Recognition of a PIN domain protein by an antibody Fv

The target is a PIN domain-containing nucleotide-binding protein from Geminocystaceae, with the sequence: MFLVVDANILIGELLRKRGQEIILNPMLTLYVSERVFSEANYELDKRVNFMIQQKRLTQNEGKKRLGDAKLIVESLNMVIFSDYQHLENHAKNLIPRDLNDWETVAISILLDVDIWTKDSDFIGCGRATWTTDTLIYLINANLLTI

The starting binder is an antibody Fv: VH: DVQLQESGPSLVKPSQTLSLTCSVTGDTKRFYYWSWIRKFPGNRLEYMGYVKITGNTRYNPSLKSRISITRDTSKNQYYLDLNSVTTEDTATYYCANGLERYWGQGTLVTVSA VL: DIVLTQSPATLSVTPGNSVSLSCRASQSIDNYLHWYQQKSHESPRLLIKYASDLASGIPSRFRGRGRGTRFRLSINSVETEDFGMYFCQQTNQHPFTFGGGTKLEIK

In silico complex, binder last:
């Protein structure tokens, strides 16, 4: 199953054991925009450092978790800005409630793939969307190949 | 981890086609871009182009009429063909992917009569 | 084509001292600027992506900054393994281009 994943989903799932298992599922092929890829690394650094400051992680646990999460991000199919830039105006018109998500819509159009998101701002964008819960259902039911 | 290895001739005559293979091992199924880069004598690097996992390509305009980059997904290999070479194509050729995080060791190709 | 101008061409430094390398773009490339290290007889190694993001496995003594047309790579307390060539690369638009390089050498 081929999906483009939004930033909110990616950040939330990369720091959860279940989320990493979904992302690494060999039946899924996940795409990210170059912008989402860049934001994910920055947001992961901030979140892990905050967890260390809150004593939820030790320094060594934080480095390991951050390293593991960054390796997973590096394994995603990043789509470079110059490949989808020409779709900017079209994608922005399809997601007027959150223009900052246009790159995810642009990649969905460019590659003809569905969007993994929980964000209602994608409603009406003309692309199929999947939530984490619906993906978990398909994985558990062995239906990803449909 | 991911490893890349270039293979092909080290010597090519002018006007011939330079053909190289990049063999990839490890978990690379999620890398979307597969690129070739060359380094000329004098430390000048040139990005030659890429092939996407979909088969679509983008080439440096300076090479567009001479270059072809192709891919065999079943073999985890991708290829460079550079037509009508001259001595100015003498360089070390690298394959790379993952935002050029992973590079092959490089192969020196000399174009000489 | 976007031209990247690196300066200086050669930088001599005593280990333990800090250095800063410059890369200037002929037009704005936002933060789509990456830094590579290449030692003799080795392949290039990614150090910094998107101007400031430290690549995986790279020591924290490496730091990148910049946006638009002016970029710098800093190495705090240079170690003997840091000597070699340093290249910047832009990926803002095709064709992707590299700078001419800076050689970091022992003083």
């Amino acid at each position: 199953m081929f999906l483009v994943v939004d930033a909110n989903i990616l950040i939330g799932e990369l720091l959860r054991k279940r989320g990493q298992e979904i992302i690494l599922n060999p039946m899924l092929t996940l795409y990210v925009s170059e912008r989402v890829f860049s934001e994910a690394n920055y947001e992961l650094d901030k979140r892990v450092n905050f967890m260390i400051q809150q004593k939820r992680l030790t320094q060594n646990e934080g480095k390991k978790r951050l390293g593991d999460a960054k390796l997973i991000v590096e394994s995603l199919n990043m789509v470079i800005f110059s490949d989808y830039q020409h779709l900017e105006n079209h994608a922005k018109n399809l997601i007027p409630r959150d223009l900052n998500d246009w790159e995810t819509v642009a990649i969905s159009i460019l590659l003809d793939v569905d969007i993994w998101t929980k964000d209602s701002d994608f409603i009406g964008c003309g692309r199929a969307t999947w939530t984490t819960d619906t993906l978990i259902y398909l994985i558990n039911a062995n239906l990803l190949t449909i | 981890d991911v490893q890349l290895q270039e293979s092909g001739p080290s010597l090519v005559k002018p006007s011939q086609t330079l053909s190289l293979t990049c063999s990839v091992t490890g978990d690379t199924k999620r890398f979307y871009y597969w690129s070739w880069i060359r380094k000329f004598p004098g430390n000048r690097l040139e990005y030659m182009g890429y092939v996407k996992i979909t088969g679509n390509t983008r080439y440096n305009p300076s090479l567009k009429s001479r270059i072809s980059i192709t891919r065999d997904t079943s073999k985890n290999q991708y290829y460079l063909d550079l037509n009508s070479v001259t001595t100015e194509d003498t360089a070390t050729y690298y394959c790379a992917n993952g935002l050029e995080r992973y590079w092959g060791q490089g192969t020196l190709v000399t174009v000489s009569a | 084509d976007i031209v990247l101008t690196q300066s200086p061409a050669t930088l001599s430094v005593t280990p333990g001292n800090s250095v800063s390398l410059s890369c200037r773009a002929s037009q704005s490339i936002d933060n789509y600027l990456h830094w590579y290290q290449q030692k003799s007889h080795e392949s290039p190694r990614l150090l910094i992506k998107y101007a400031s993001d430290l690549a995986s496995g790279i020591p924290s003594r490496f730091r990148g900054r910049g946006r638009g047309t002016r970029f710098r790579l800093s190495i705090n307390s240079v170690e003997t393994e840091d000597f070699g060539m340093y290249f910047c690369q832009q990926t803002n638009q095709h064709p992707f281009t590299f700078g001419g390089g800076t050689k970091l050498e022992i003083k």

Heavy and light chain residues carry the prefixes H: and L:, and target residues have none. Numbering runs sequentially along each chain. Every structure and every verdict on binding here comes from computation, not measurement.

The site combines helices with a strand and loop running from N77 to I80. F37, M78, I80 and F81 offer nonpolar surface, while E34, E74 and D83 supply negative charge. In the starting model, the heavy chain surrounds D83 with H:Y33, H:Y50, H:K52 and H:R58. The light chain meets the helix bearing E34, F37 and S38, and also reaches F81 and S82. Each trial modifies the running best, initially this starting design.

Trial 1. With H:R30S, H:Y50L and L:Y32A, predicted binding comes out far weaker than for the running best. Beforehand, H:R30 lies against S75, H:Y50 touches I80 and hydrogen-bonds to D83, and L:Y32 covers E34 and F81. The variant cannot be placed reliably, so its contacts are unknown. Smaller side chains probably give up packing in both chains, but the loss cannot be assigned to any one of them.

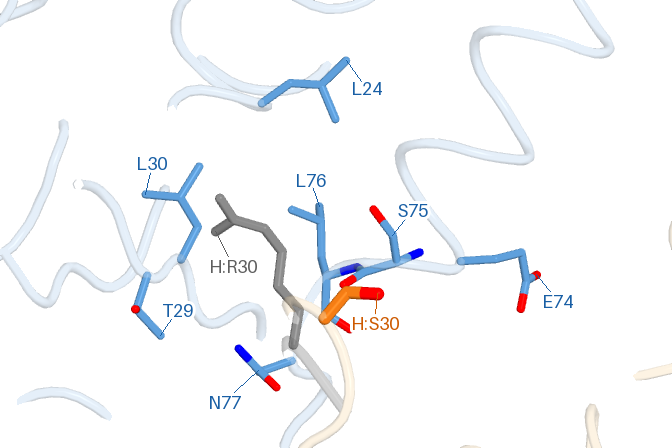
H:R30S is overlaid on the earlier pose near E74, S75 and N77, with the old side chain gray, the new one orange and target residues blue. In every panel, a dashed line is a polar contact in that particular model; only those that persist from model to model count as bonds in the text.

Trial 2. Carrying H:Y33G and H:Y50F, the binder is expected to attach far less firmly. H:Y33, in CDR-H1, rests on M78 and I80 and hydrogen-bonds to both D83 and the I80 backbone. Glycine removes that whole side chain, while phenylalanine at H:50 removes the hydroxyl that also serves D83. No dependable pose emerges, but dismantling this polar network is a plausible cause.

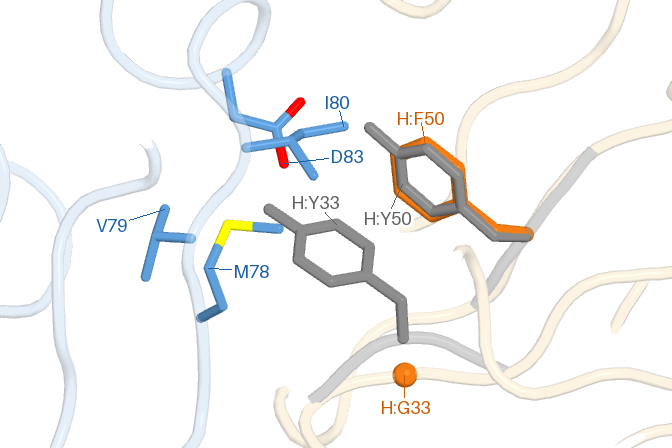
H:Y33G and H:Y50F are overlaid on the earlier pose beside M78, V79, I80 and D83.

Trial 3. When L:Y50R is present, the binder's hold is predicted to loosen. This CDR-L2 tyrosine hydrogen-bonds to E34 and lies across E34, F37 and S38. Arginine could in principle pair with the glutamate, but the variant's placement is uncertain. The result suggests that a complementary charge does not replace an aromatic ring on this helix.

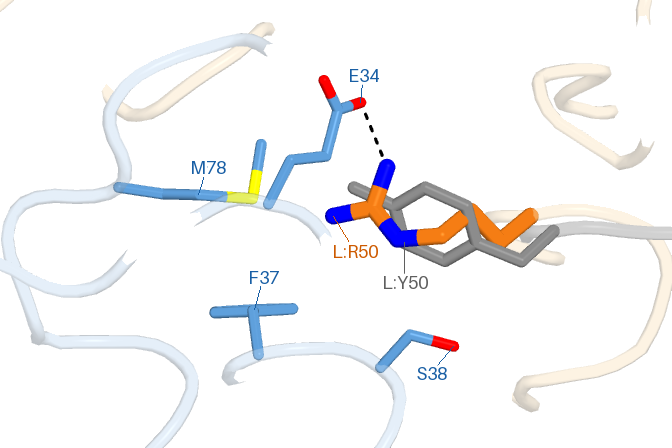
L:Y50R is shown with E34, F37, S38 and M78.

Trial 4. Set against the running best, L:D53S underperforms it in predicted binding. The CDR-L2 aspartate only grazes S38 and N41, and serine makes no lasting contact. Elsewhere, H:Y32 leaves N77. These small differences do not clearly explain the decline.

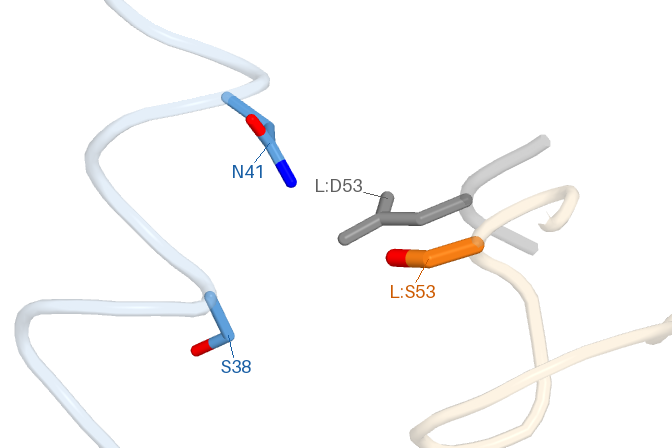
L:D53S is shown near S38 and N41.

Trial 5. Introduced together, H:Y33D and L:Y50R are a setback for predicted binding. They remove the tyrosines facing I80 and the E34 helix, and the resulting complex is too uncertain to read. Aspartate at H:33 could also repel D83. However, L:Y50R is already unfavorable alone, so the aspartate's share is unresolved.

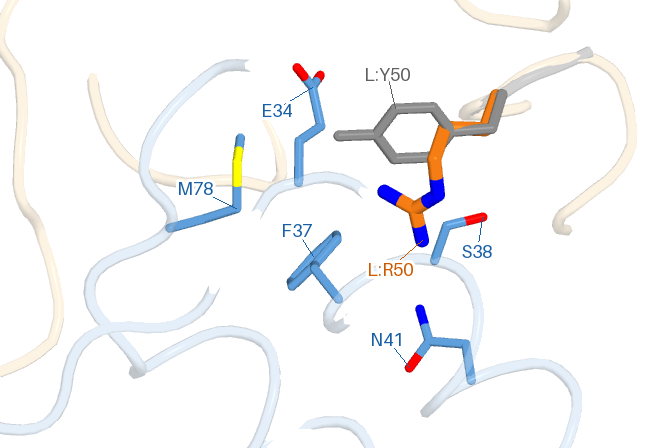
L:Y50R is overlaid on the earlier pose beside E34, F37, S38 and M78.

Trial 6. With L:T91Y, computed binding comes out far weaker. The small CDR-L3 threonine makes only glancing contact with E34, and the tyrosine variant has no trustworthy pose. A large ring may simply not fit here. Sparse contact with the target need not mean that a position has room to spare.

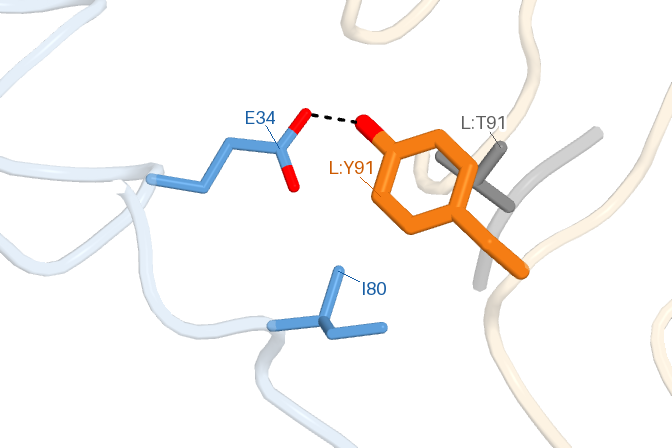
L:T91Y is shown with E34 and I80.

Trial 7. Carrying H:F31L and L:F96L, the binder is expected to attach about as firmly as before. Neither residue at H:31 engages the target steadily. At L:96, phenylalanine's packing against I80 gives way to a light touch on S82. That ring appears dispensable in this setting, perhaps because heavy chain tyrosines also cover I80. The changes are not kept.

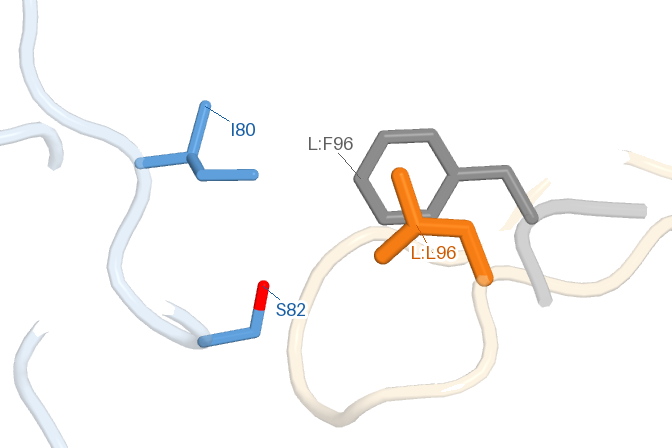
L:F96L is shown beside I80 and S82.

Trial 8. Provided L:H94Y is present, the binder's hold is predicted to tighten. The CDR-L3 histidine contacts S82 and hydrogen-bonds to it, whereas tyrosine merely brushes it. Meanwhile H:R58 gains a hydrogen bond to S82, so the benefit may be indirect, arising from a better placed arginine. H:Y32 again leaves N77, which argues against that loss explaining trial 4. This variant becomes the running best.

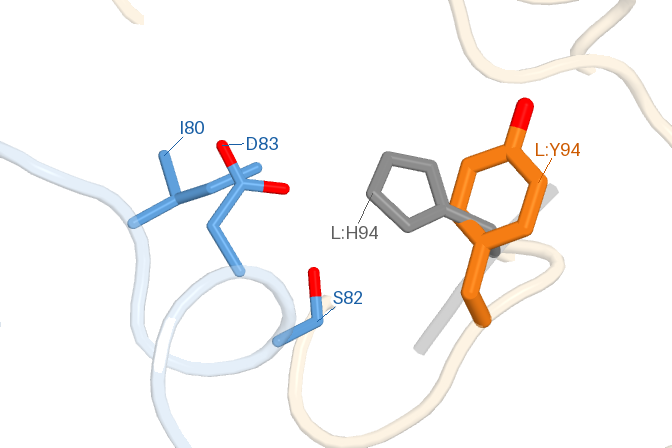
L:H94Y is shown with I80, S82 and D83.

Trial 9. The pair L:D53L and L:Y94F underperforms the running best in computed binding. Leucine loses the aspartate's faint contact with S38, while phenylalanine skims S82 much as tyrosine does. H:Y33 gains contact with V79, but the salt bridge from framework residue L:K49 to E74 disappears. Together with trial 4, this suggests a preference for aspartate at L:53, although the missing L:94 hydroxyl may also matter.

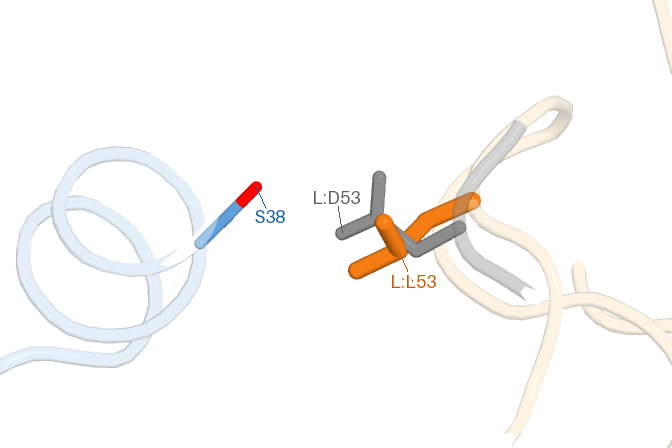
L:D53L is shown near S38.

Trial 10. Introduced into this binder, H:R58I is a setback for predicted binding. The CDR-H2 arginine hydrogen-bonds to the side chain and backbone of S82 and forms a salt bridge with D83. Isoleucine can do neither and scarcely reaches D83. H:Y33 also loses its hydrogen bonds to I80 and D83, and H:R30 leaves S75. The arginine therefore seems to support the surrounding network as well as making its own contacts.

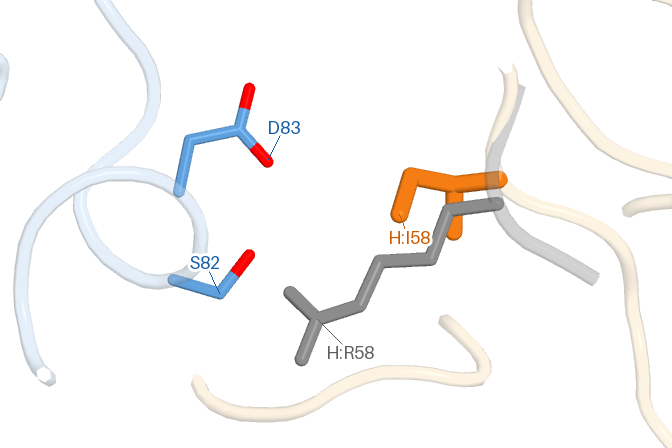
H:R58I is shown with S82 and D83.

Trial 11. With H:Y32S and H:Y33K, modelled binding comes out far weaker. In the running best, H:Y32 has only marginal contact with Y31, M78 and L111, while H:Y33 fits against I80 and D83 and hydrogen-bonds to both. The variant's geometry is unresolved. Losing H:Y33 is the likelier cause, even with a lysine offered to D83, but the changes are not separated.

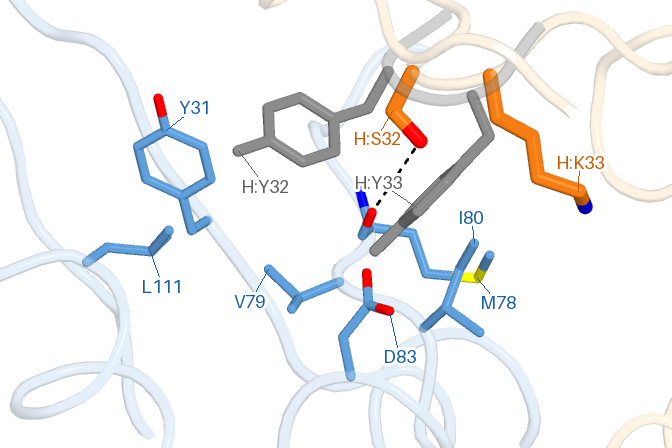
H:Y32S and H:Y33K are shown with Y31, M78, I80, D83 and L111.

Trial 12. Carrying H:K52S, L:D30G and L:Y32D, the binder is expected to attach far less firmly. The changes remove the side chains that form salt bridges from H:K52 to D83 and from L:D30 to R35. They also replace the ring lying on E34, R35 and F81 with an acid. No reliable pose remains, and any of these losses could contribute.

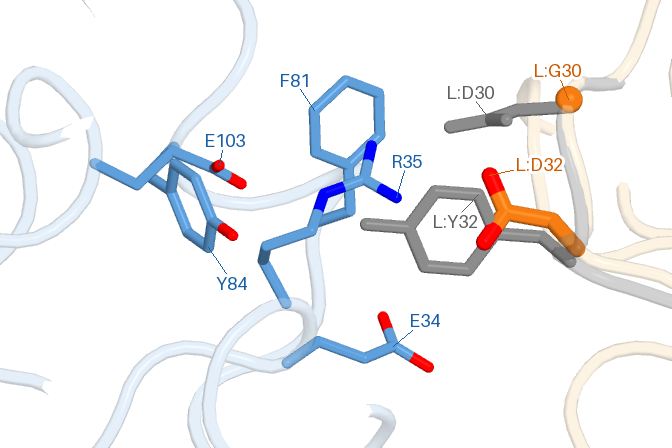
L:D30G and L:Y32D are overlaid on the earlier pose near E34, R35 and F81.

Trial 13. When H:K52L alone is present, the predicted hold loosens greatly. Leucine retains only a faint contact with D83 in place of the salt bridge, and H:L99 comes away from F37. This single change isolates the CDR-H2 lysine, and suggests that a positive side chain suits the carboxylate much better than a nonpolar one does.

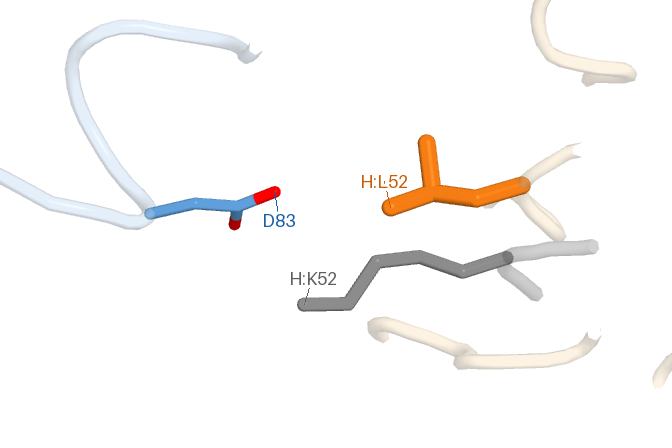
H:K52L is shown beside D83.

Trial 14. The set H:Y32S, L:Y50W and L:N92I outperforms the running best in predicted binding. Serine at H:32 exchanges marginal contacts for a hydrogen bond to N77. Tryptophan at L:50 preserves the hydrogen bond to E34 and the packing along the helix, and extends to M78. Isoleucine at L:92 meets F81 as asparagine does, but with a nonpolar surface. Each could help, and the set prevails despite losing the salt bridge from L:K49 to E74. All three are carried forward. The tolerance of H:Y32S here also points toward H:Y33K as the difficulty in trial 11.

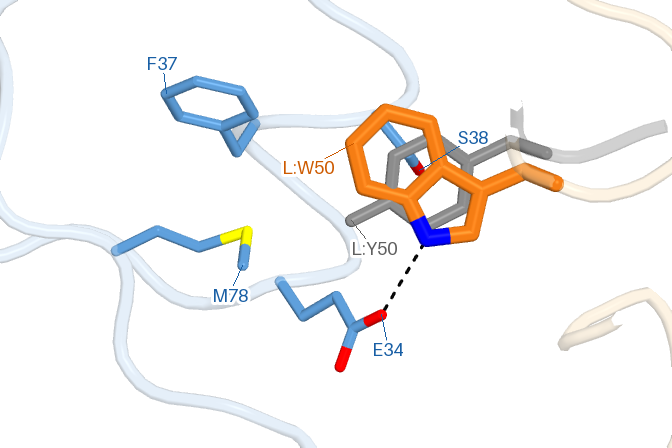
L:Y50W is shown with E34, F37, S38 and M78.

Trial 15. Introduced together, H:R58V, L:W50Y and L:I92Y are a setback for computed binding. Valine loses the arginine's bonds to S82 and D83. Tyrosine at L:50 still bonds to E34 but falls short of M78, while tyrosine at L:92 remains against F81. The bond from H:S32 to N77 also goes. Trial 10 makes the arginine a likely contributor, without excluding the others.

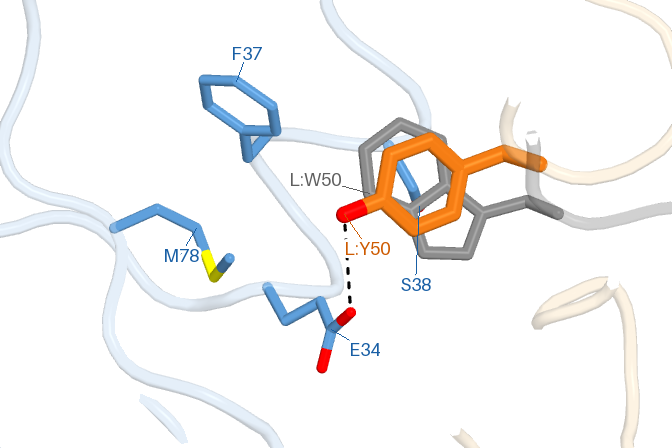
L:W50Y is shown with E34, F37, S38 and M78.

Trial 16. With H:K29I and L:T91D, predicted binding comes out stronger than for the running best. The direct contacts do not explain this. Neither residue at H:29 holds the target, and at L:91 a slight touch on E34 and S82 becomes a negative charge close to E34. Elsewhere, H:F31 gains packing with T29, H:Y33 with V79 and H:K52 with D83, while H:S32 loses its bond to N77. A subtle resettling of the heavy chain loops may be responsible. Both changes are kept.

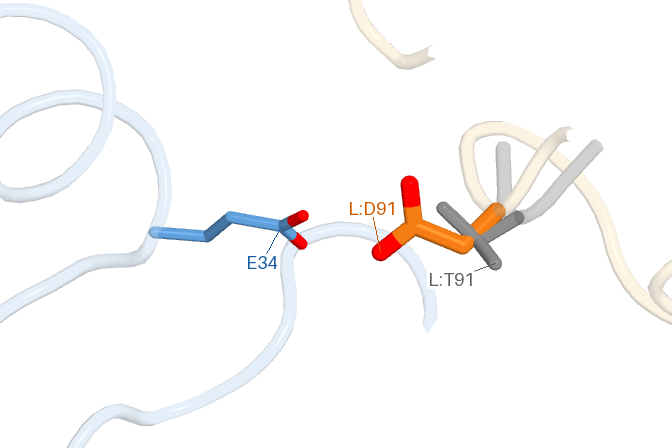
L:T91D is shown beside E34.

Trial 17. Carrying H:Y33K, H:K52F and H:T54S, the binder is expected to attach far less firmly. Lysine at H:33 only grazes I80, where tyrosine spans V79, I80 and D83 and supplies hydrogen bonds. Phenylalanine at H:52 still touches D83 but offers no charge, and serine at H:54 loses a faint contact with L111. The pose shifts, and H:R58 loses a hydrogen bond to S82. Disruption around D83 is a likely explanation, consistent with trials 11 and 13.

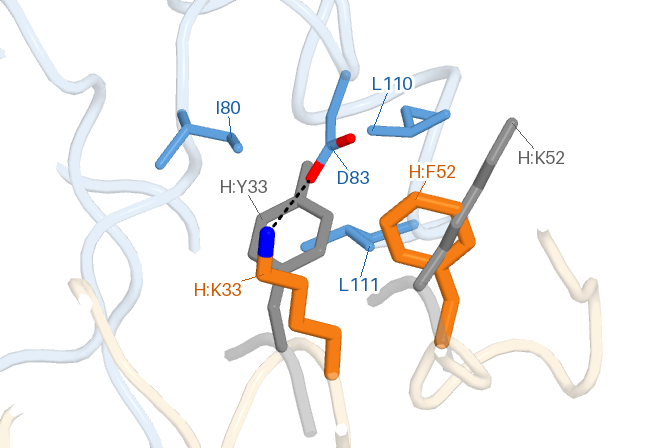
H:Y33K and H:K52F are shown near I80, D83 and L111, with the old binder overlaid on the new pose.

The overall best is the design from trial 16, which carries H:K29I, H:Y32S, L:Y50W, L:T91D, L:N92I and L:H94Y. Its predicted binding is far better than that of the starting design, and its interface is modelled with confidence.

Its sequence is: VH: DVQLQESGPSLVKPSQTLSLTCSVTGDTIRFSYWSWIRKFPGNRLEYMGYVKITGNTRYNPSLKSRISITRDTSKNQYYLDLNSVTTEDTATYYCANGLERYWGQGTLVTVSA VL: DIVLTQSPATLSVTPGNSVSLSCRASQSIDNYLHWYQQKSHESPRLLIKWASDLASGIPSRFRGRGRGTRFRLSINSVETEDFGMYFCQQDIQYPFTFGGGTKLEIK

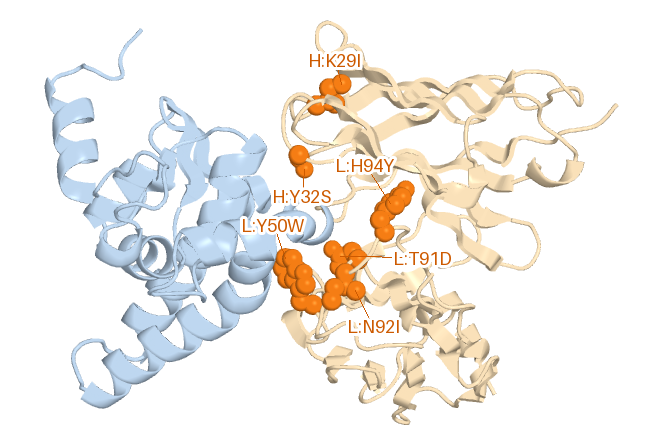
The whole final complex shows the target in pale blue and the binder in pale orange, with side chains that differ from the start as orange spheres.

The predictions favor a binder that surrounds I80, S82 and D83 with tyrosines and positive side chains. H:Y33 and H:Y50 each lay a ring against I80 and offer a hydroxyl to D83. H:K52 sits against that aspartate, and H:R58 bonds to both it and S82. Single changes support the lysine and arginine, whereas the case for the tyrosines rests on their contacts and on combined changes.

On the light chain, the predictions favor an aromatic hydrogen-bond donor at L:50, where tryptophan reaches from E34 to M78. The best design also has a ring at L:32 and a nonpolar side chain at L:92 against F81, and an acid at L:30 opposite R35. Tyrosine at L:94 and aspartate at L:53 are preferred despite little direct contact.

The changes to avoid, by these predictions, are nonpolar replacements at H:52 or H:58, a bulky ring at L:91, and exchanges of the contacting aromatics for charged residues. Although the site is acidic, positive charge appears useful alongside those rings and a poor substitute for them.